Mutating a minibinder against a Streptomyces HEAT repeat protein

The target is a HEAT repeat domain-containing protein from Streptomyces, possibly just one domain of it. Its site spans several helices and their neighboring loops, mixing aromatic and charged side chains.

Target sequence: MTSHIAALVQQLDSKADESYDARAKLIWIGADAIPAVINGLPSLGGFGQLTAIEVFEKVGDPRCGPALIGLLDSDNPTVREWAAMAVASLEIYGAVGPLRRAYRACLERATPPDWTEPGGIRWALTELGARTPVVPPLTARLQPTTADNAPAGLQPTSPRSSTTWPTTPR

Starting binder, 69 residues: SEERRRREAELEFAESFLERFLKSLSAFIDELEEDGVSPDEIAKLVDEQIDQYVENLRRHLEAMRQARR

Modelled complex:
């Protein structure tokens, strides 16, 4: 029952040349490939999912909308950002609500290693003609502890001895 | 020419990554300007975005080379 299209979808997780060979073939197949890409998406790693997003964008079939919206909950911040930008590029206006929630969620993660994600989601909302959610200004979010968040440990008066940290088992 | 195809695939990925970064960076700068952030502080924050982009791209290119043996 496995089709050659399903095999191409799994190939998206391969090394760069093999992955992009599969990408080109899936794009060439077009809309007929989209159900298989959607079905295979959960089994792909981060790079394979990024390449699948490129397939969705190039093919332009709106059936990928729910799958892209689902990727806004990925553990991978690059996948989240690329999915956000893809729904905007595909003019998937039903994604505005999910995008607003994703924007707030990425800011609530406080110290993400990748600050480009908020910019990507903001770009996506703007492209769909939507306003971003009201959030504290960037100046307030970027400040160290301020008057409202006065440093709790600003002046440590604790003894000079340090507490031994738990170590990983040997 | 498998080596050439691999280099071309990596370049295409890097181009896709850069395109998205530029869109994200533009929206980030727009937000800072809307918040009244000074040009000097914007430049500092942009430098940090660039550092993050370079590191993230490097990690993904490395992953692309190791996906299959």
């Amino acid at each position: 029952m496995t089709s050659h299209i399903a095999a191409l979808v799994q190939q998206l997780d391969s090394k760069a040349d093999e992955s992009y060979d599969a990408r080109a073939k899936l794009i060439w197949i077009g809309a007929d490939a989209i159900p298989a890409v959607i079905n295979g998406l959960p089994s792909l790693g981060g790079f394979g999912q990024l390449t699948a997003i490129e397939v969705f964008e190039k093919v332009g079939d709106p059936r990928c909308g729910p799958a892209l919206i689902g990727l806004l909950d990925s553990d991978n911040p690059t996948v989240r950002e690329w999915a956000a930008m893809a729904v905007a590029s595909l003019e998937i206006y039903g994604a505005v609500g999910p995008l607003r929630r994703a924007y707030r969620a990425c800011l609530e993660r406080a110290t993400p290693p990748d600050w480009t994600e908020p910019g990507g989601i903001r770009w996506a909302l703007t492209e769909l003609g939507a306003r971003t959610p009201v959030v504290p200004p960037l100046t307030a979010r970027l400040q160290p502890t301020t008057a409202d968040n006065a440093p709790a440990g600003l002046q440590p008066t604790s003894p000079r001895s340090s507490t031994t940290w738990p170590t990983t088992p040997r | 020419s498998e080596e050439r195809r691999r280099r071309e695939a990596e370049l295409e990925f890097a181009e896709s990554f850069l395109e998205r970064f530029l869109k994200s960076l533009s929206a980030f700068i727009d937000e800072l300007e809307e918040d009244g952030v000074s040009p000097d502080e914007i430049a500092k924050l942009v430098d940090e975005q660039i550092d993050q982009y370079v590191e993230n791209l490097r990690r993904h290119l490395e992953a692309m080379r190791q996906a299959r043996r």

Binder positions 2 to 35 lie in its first helix, and 45 to 68 in its second. Mutations are always in the binder, and the partners they touch belong to the target. Every structure here is modeled, so every effect on binding is a prediction, not a measurement.

1. Q: Binder E2 sits near the target's like-charged D17, R5 and L45 make light contacts, and R68 packs on K15. What is the predicted impact of E2Q, R5K, L45Q and R68K on binding strength? A: Predicted strength is about the same, so the start remains the running best. Q2 hydrogen-bonds to target D17 and K68 still meets K15; these peripheral changes seem minor, or cancel.

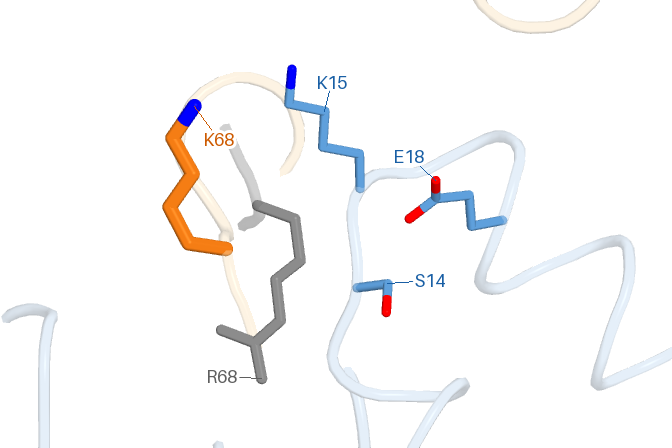
R68K beside target S14, K15 and E18, with the old side chain gray, the new one orange and target residues blue. In every panel, a dashed line is a polar contact in that particular model; the discussion ignores those that don't recur across predictions.

2. Q: Binder R6 touches target D17, F13 packs on F47, L50 and W82, and R20 and E34 form salt bridges with E57 and R122. True or false: R6S, F13L, R20Q and E34K weaken predicted binding. A: True, by a large margin. Both bridges vanish, L13 only grazes target W82, and the pose shifts. Losing aromatic packing and charge pairing together probably explains it.

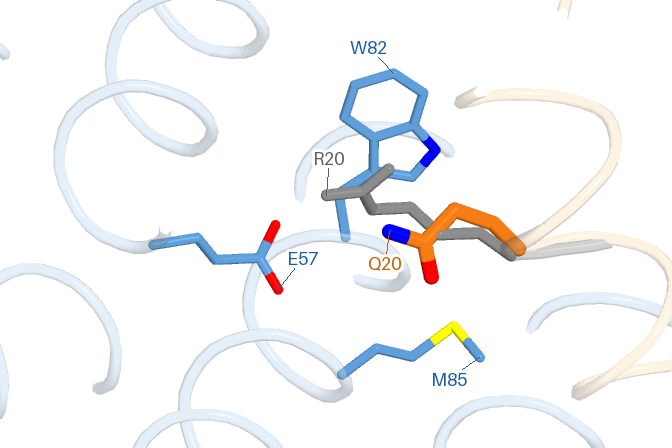
R20Q near target E57, W82 and M85, with the old binder overlaid on the new pose.

3. Q: Binder F13 covers that same hydrophobic patch, while S24 hydrogen-bonds to target E81 and the backbone of T116 and G120. Should we expect F13A and S24H to leave binding intact? A: No, it is predicted to be far worse. A13 touches only target Y20, and H24 keeps just the T116 hydrogen bond. Alanine is probably too small to cover the patch, though histidine may contribute.

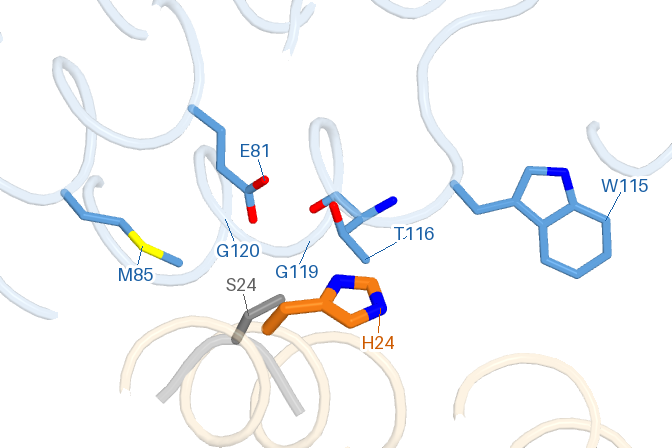
S24H among target E81, T116, G119 and G120.

4. Q: Binder R5 and F28 barely reach the target, S24 bonds to its E81, and D35 to its L138 backbone. How do R5Q, S24E, F28I and D35E affect modeled binding strength? A: It decreases. I28 gains packing on target W115, but E35 loses the backbone bond, and E24 sits near E81, where like charges probably repel.

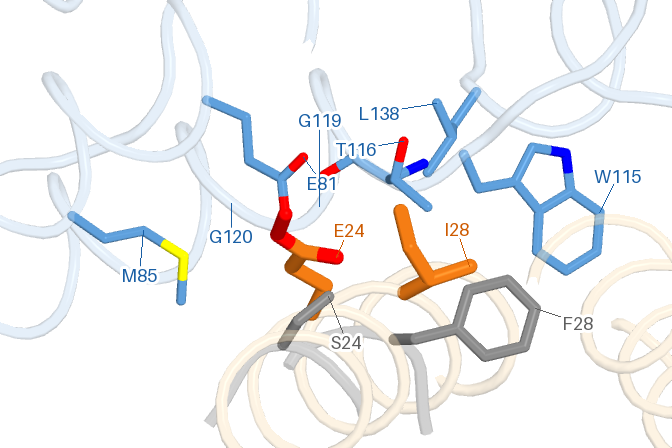
S24E and F28I near target E81, W115 and G119.

5. Q: Binder F17 packs on target T78 and W82, F21 on T116, and A27 on G119, R122 and W123; E34 pairs with R122. True or false: F17M, F21L, A27T and E34K weaken predicted binding. A: False; it is about equal, and the running best stands. L21 and K34 lose contact, but M17 keeps target W82. New packing in the shifted pose, including binder Y53 on target T116, may compensate.

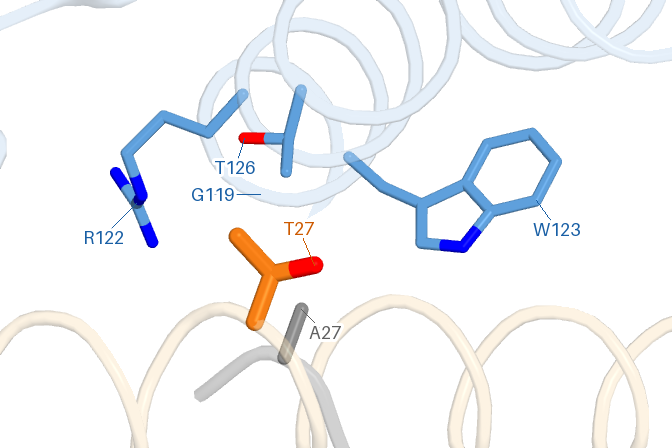
A27T beside target G119, R122 and W123.

6. Q: Binder F17 rests on target W82, S24 bonds near G120, Q49 packs on W115, and M64 on A16 and F47. Should we expect F17A, S24P, Q49E and M64I to change binding? A: Yes, the prediction is much worse. E49 gains a hydrogen bond to target W115 and I64 keeps its partners, but A17 barely reaches W82 and binder A27 loses its packing. Proline may distort the first helix.

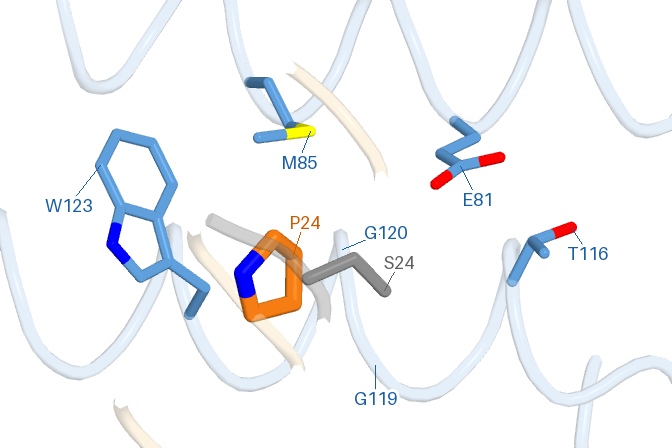
S24P near target M85, G119, G120 and W123.

7. Q: Binder E34 pairs with target R122, and D35 touches P137 and L138. What do E34D and D35L do to computed binding strength? A: They lower it. Neither new residue holds a contact, and binder E31 slips off target L138. Several losses together may loosen this end of the helix.

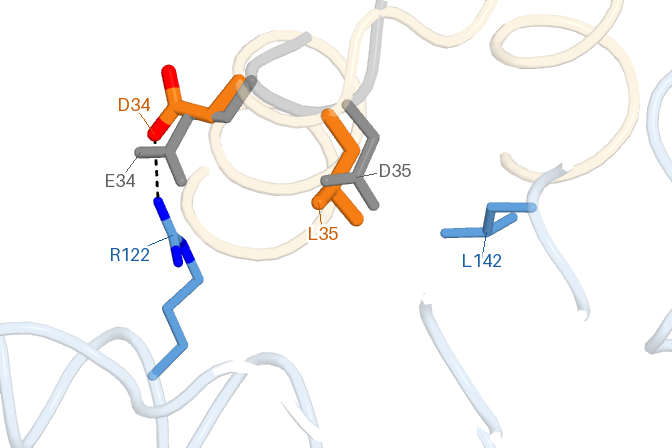
E34D and D35L with target R122 and L142, the old binder overlaid on the new pose.

8. Q: Binder M64 packs on target A16 and F47, and R69, in the tail, brushes K15. True or false: M64Y and R69Y weaken predicted binding. A: True. Y64 keeps the same partners and Y69 has none, while binder F13 loses target W82. The bulkier ring at 64 may disturb packing nearby.

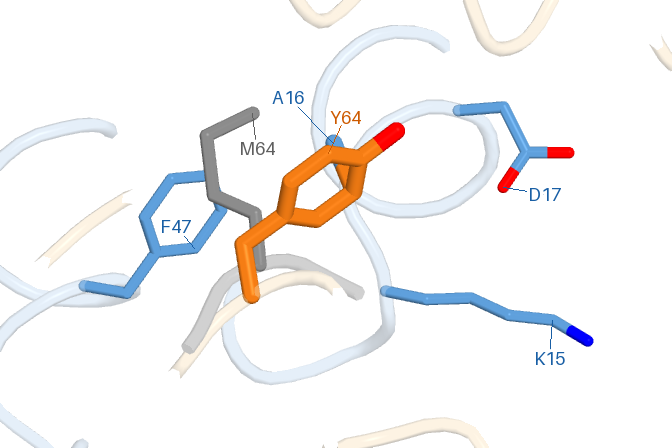
M64Y near target A16 and F47.

9. Q: Binder R6 touches target D17, and E31 bonds to Y103 and pairs with R122 and R141. Should we expect R6D and E31R to leave binding intact? A: No, predicted binding worsens. D6 faces the target's like-charged D17, R31 moves to the T132 to V135 stretch, and binder E34 loses its salt bridge. Either charge reversal could be responsible.

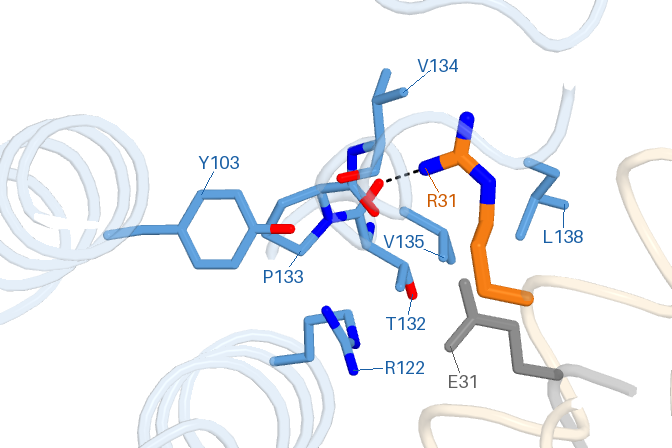
E31R among target R122, T132, V134 and V135.

10. Q: Binder D35 bonds to target L138, while Q52 packs on P113, A67 on S14 and R68 on K15. What is the predicted impact of D35Q, Q52L, A67M and R68Y? A: Predicted strength increases, and all four are carried forward. Q35 barely makes contact, but L52 lies along target D114, W115 and T116, M67 reaches F47, and Y68 hydrogen-bonds to D17. Binder E2 now pairs with target K15. Broader packing by the second helix probably helps, though no mutation is isolated.

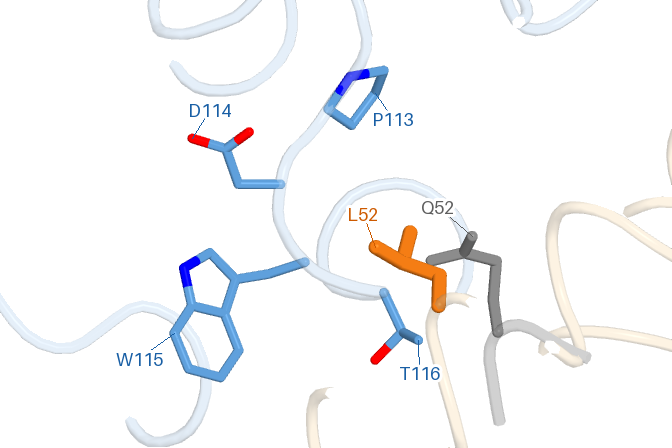
Q52L beside target P113, D114, W115 and T116.

11. Q: In the new running best, binder A27 packs on target W123 and Q49 has no steady partner. True or false: A27N and Q49E weaken predicted binding. A: False; it improves, and both are kept. N27 adds a hydrogen bond to target T126, while E49 touches nothing. In the shifted pose, binder S24 bonds to the backbone of target G119 and G120, and binder E34 pairs with target R131. These added polar contacts may explain the gain.

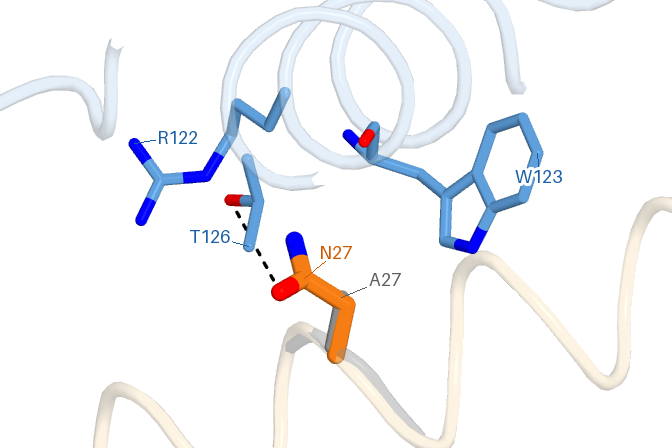
A27N near target W123 and T126, with the old binder overlaid on the new pose.

12. Q: Binder E49 is free and M64 packs on target F47. Should we expect E49H and M64K to change binding? A: Yes, with a large predicted loss. H49 reaches target W115 and T116, but K64 brings a charge against hydrophobic A16 and F47, a probable mismatch. Binder N27 also loses its packing on target T126.

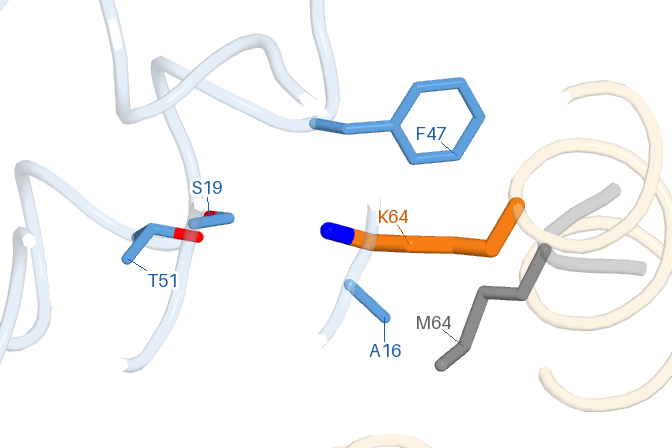
M64K near target A16 and F47.

13. Q: Binder F13 packs on target F47 and W82, E48 is free, R59 rests on W115, and H60 bonds to T78. How do F13W, E48N, R59T and H60L affect modeled binding strength? A: It falls sharply. W13 touches more residues, but L60 leaves target T78 for W165, and binder E2 loses its salt bridge. Tryptophan may be too bulky, or the lost hydrogen bond may matter.

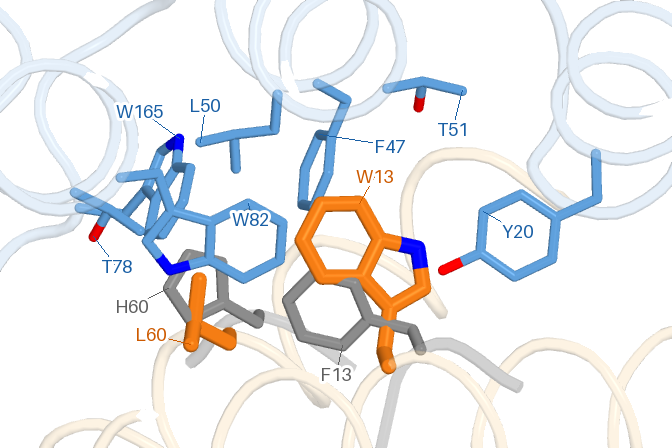
F13W and H60L with target F47, T78, W82 and W165.

14. Q: Binder E48 is free and R59 packs on target W115. True or false: E48Q and R59W weaken predicted binding. A: False; it is about the same, and neither is kept. Q48 bonds to the backbone of target R141, and W59 adds W165 and P166. These lie toward the target's possibly flexible tail, where contacts may be worth little.

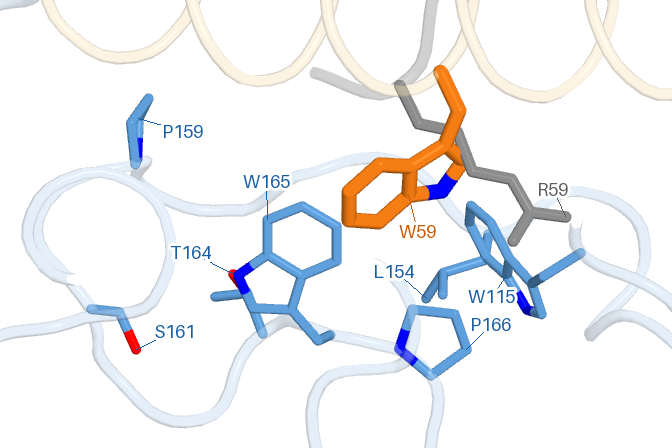
R59W near target W115, W165 and P166.

15. Q: Binder R20 pairs with target E57, E31 now only brushes R131, and L45 and E48 are free. Should we expect R20H, E31Y, L45I and E48V to leave binding intact? A: No, the prediction is far worse. Y31 packs on target R122, and H20 keeps W82 and M85 but loses the E57 bridge. That loss, along with binder E34's bridge, is a likely cause.

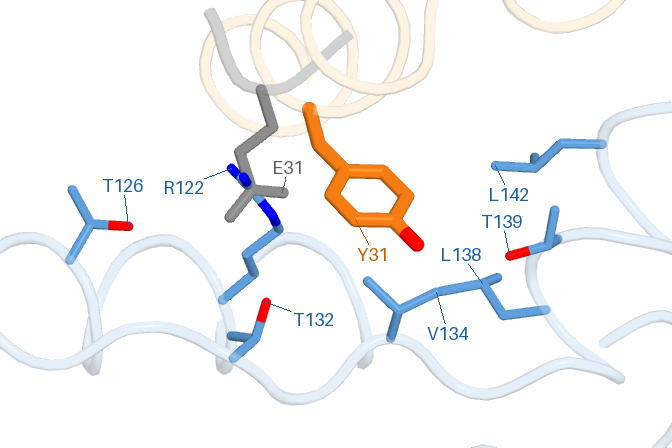
E31Y near target R122, T126 and L138.

16. Q: Binder E31 brushes target R131, and E34 forms a salt bridge with it. What is the impact of E31F and E34R on computed binding strength? A: It is essentially unaffected, so the running best stays. R34 gives up the bridge, while F31 packs on target T132, V135 and L138. Hydrophobic contact may offset the lost charge pair.

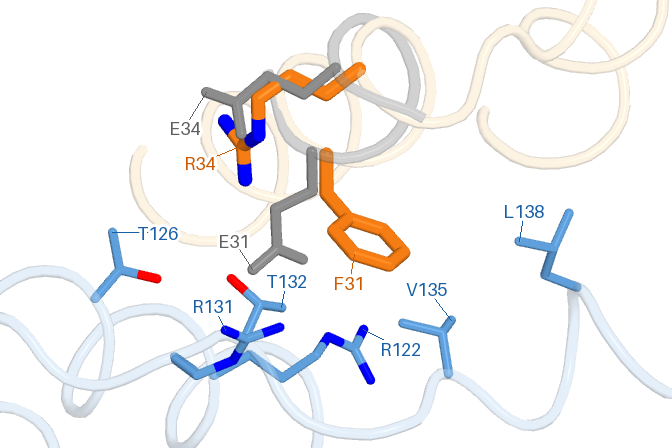
E31F and E34R near target R131, T132, V135 and L138.

17. Q: Binder S24 bonds to the backbone of target G119 and G120, and E55 is free. True or false: S24L and E55D weaken predicted binding. A: False; it roughly matches the running best without replacing it. L24 packs on both glycines, and binder F21 regains target T116. Packing can apparently stand in for serine's hydrogen bonds.

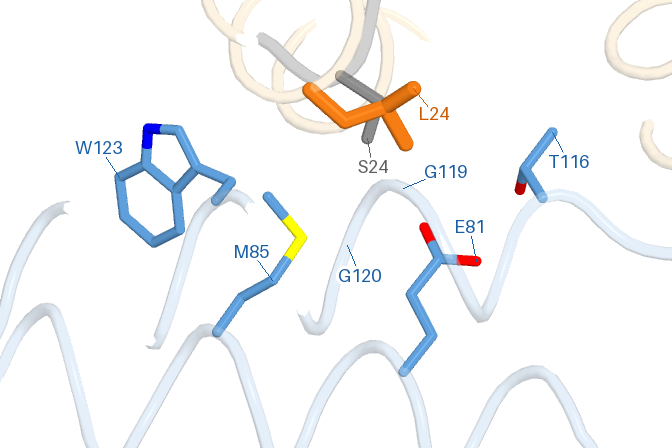
S24L against target G119 and G120.

18. Q: Binder R20 pairs with target E57, L52 packs on D114 to T116, H60 bonds to T78, and Y68 to D17. Should we expect R20K, L52Q, H60N and Y68R to change binding? A: Yes, the prediction worsens. N60 keeps its bond, but K20 misses target E57, and Q52 and R68 barely make contact. Lysine may lack arginine's reach, and the two reversions probably undo earlier gains.

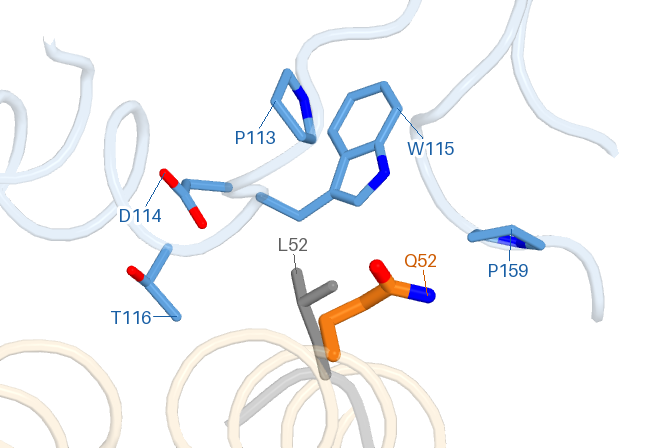
L52Q near target D114, W115 and T116.

19. Q: Binder E2 pairs with target K15, S24 bonds to the two glycines, R59 packs on W115, and Y68 bonds to D17. How do E2Q, S24R, R59A and Y68F affect predicted binding strength? A: It decreases. R24 gains a salt bridge with target E81, but Q2 loses contact, A59 leaves W115, and F68 packs without hydrogen bonds. Together the losses probably outweigh the gain.

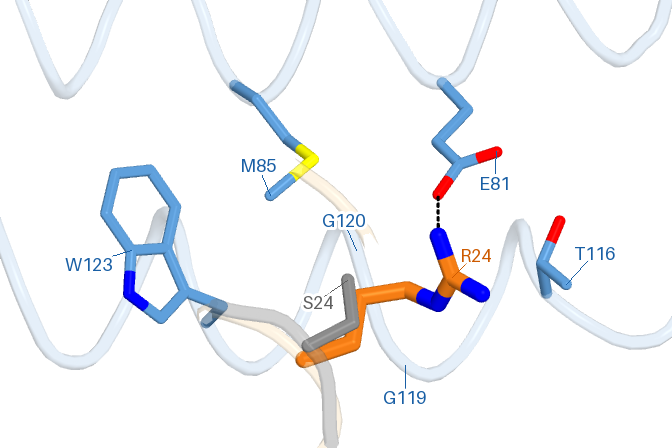
S24R among target E81, M85, G119 and G120.

The overall best is variant 11, carrying A27N, D35Q, Q49E, Q52L, A67M and R68Y. Its interface is modeled with confidence, and it is predicted to bind far better than the start.

Final sequence: SEERRRREAELEFAESFLERFLKSLSNFIDELEEQGVSPDEIAKLVDEEIDLYVENLRRHLEAMRQMYR

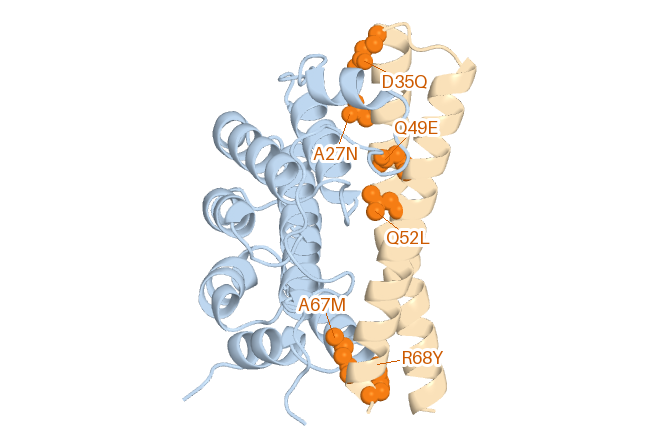
The final complex, target pale blue and binder pale orange, with side chains that differ from the start as orange spheres.

What does this target want? On the binder's first helix, the predictions favor F13 against target F47 and W82, and R20 reaching target E57. Every variant replacing either fares worse, though always alongside other mutations. They also favor uncharged serine or leucine at 24, against the target's glycines, and N27 beside target W123 and T126. Binder positions 31 and 34 can trade a salt bridge for packing.

On the second helix, the predictions favor L52 along target D114 to T116, a hydrogen-bonding side chain at 60 for target T78, methionines at 64 and 67 against target F47, and Y68 bonding to target D17. They argue against proline or a charge at binder position 24, lysine or tyrosine at 64, and resizing the ring at 13. Extra contacts toward the target's tail bring no predicted gain.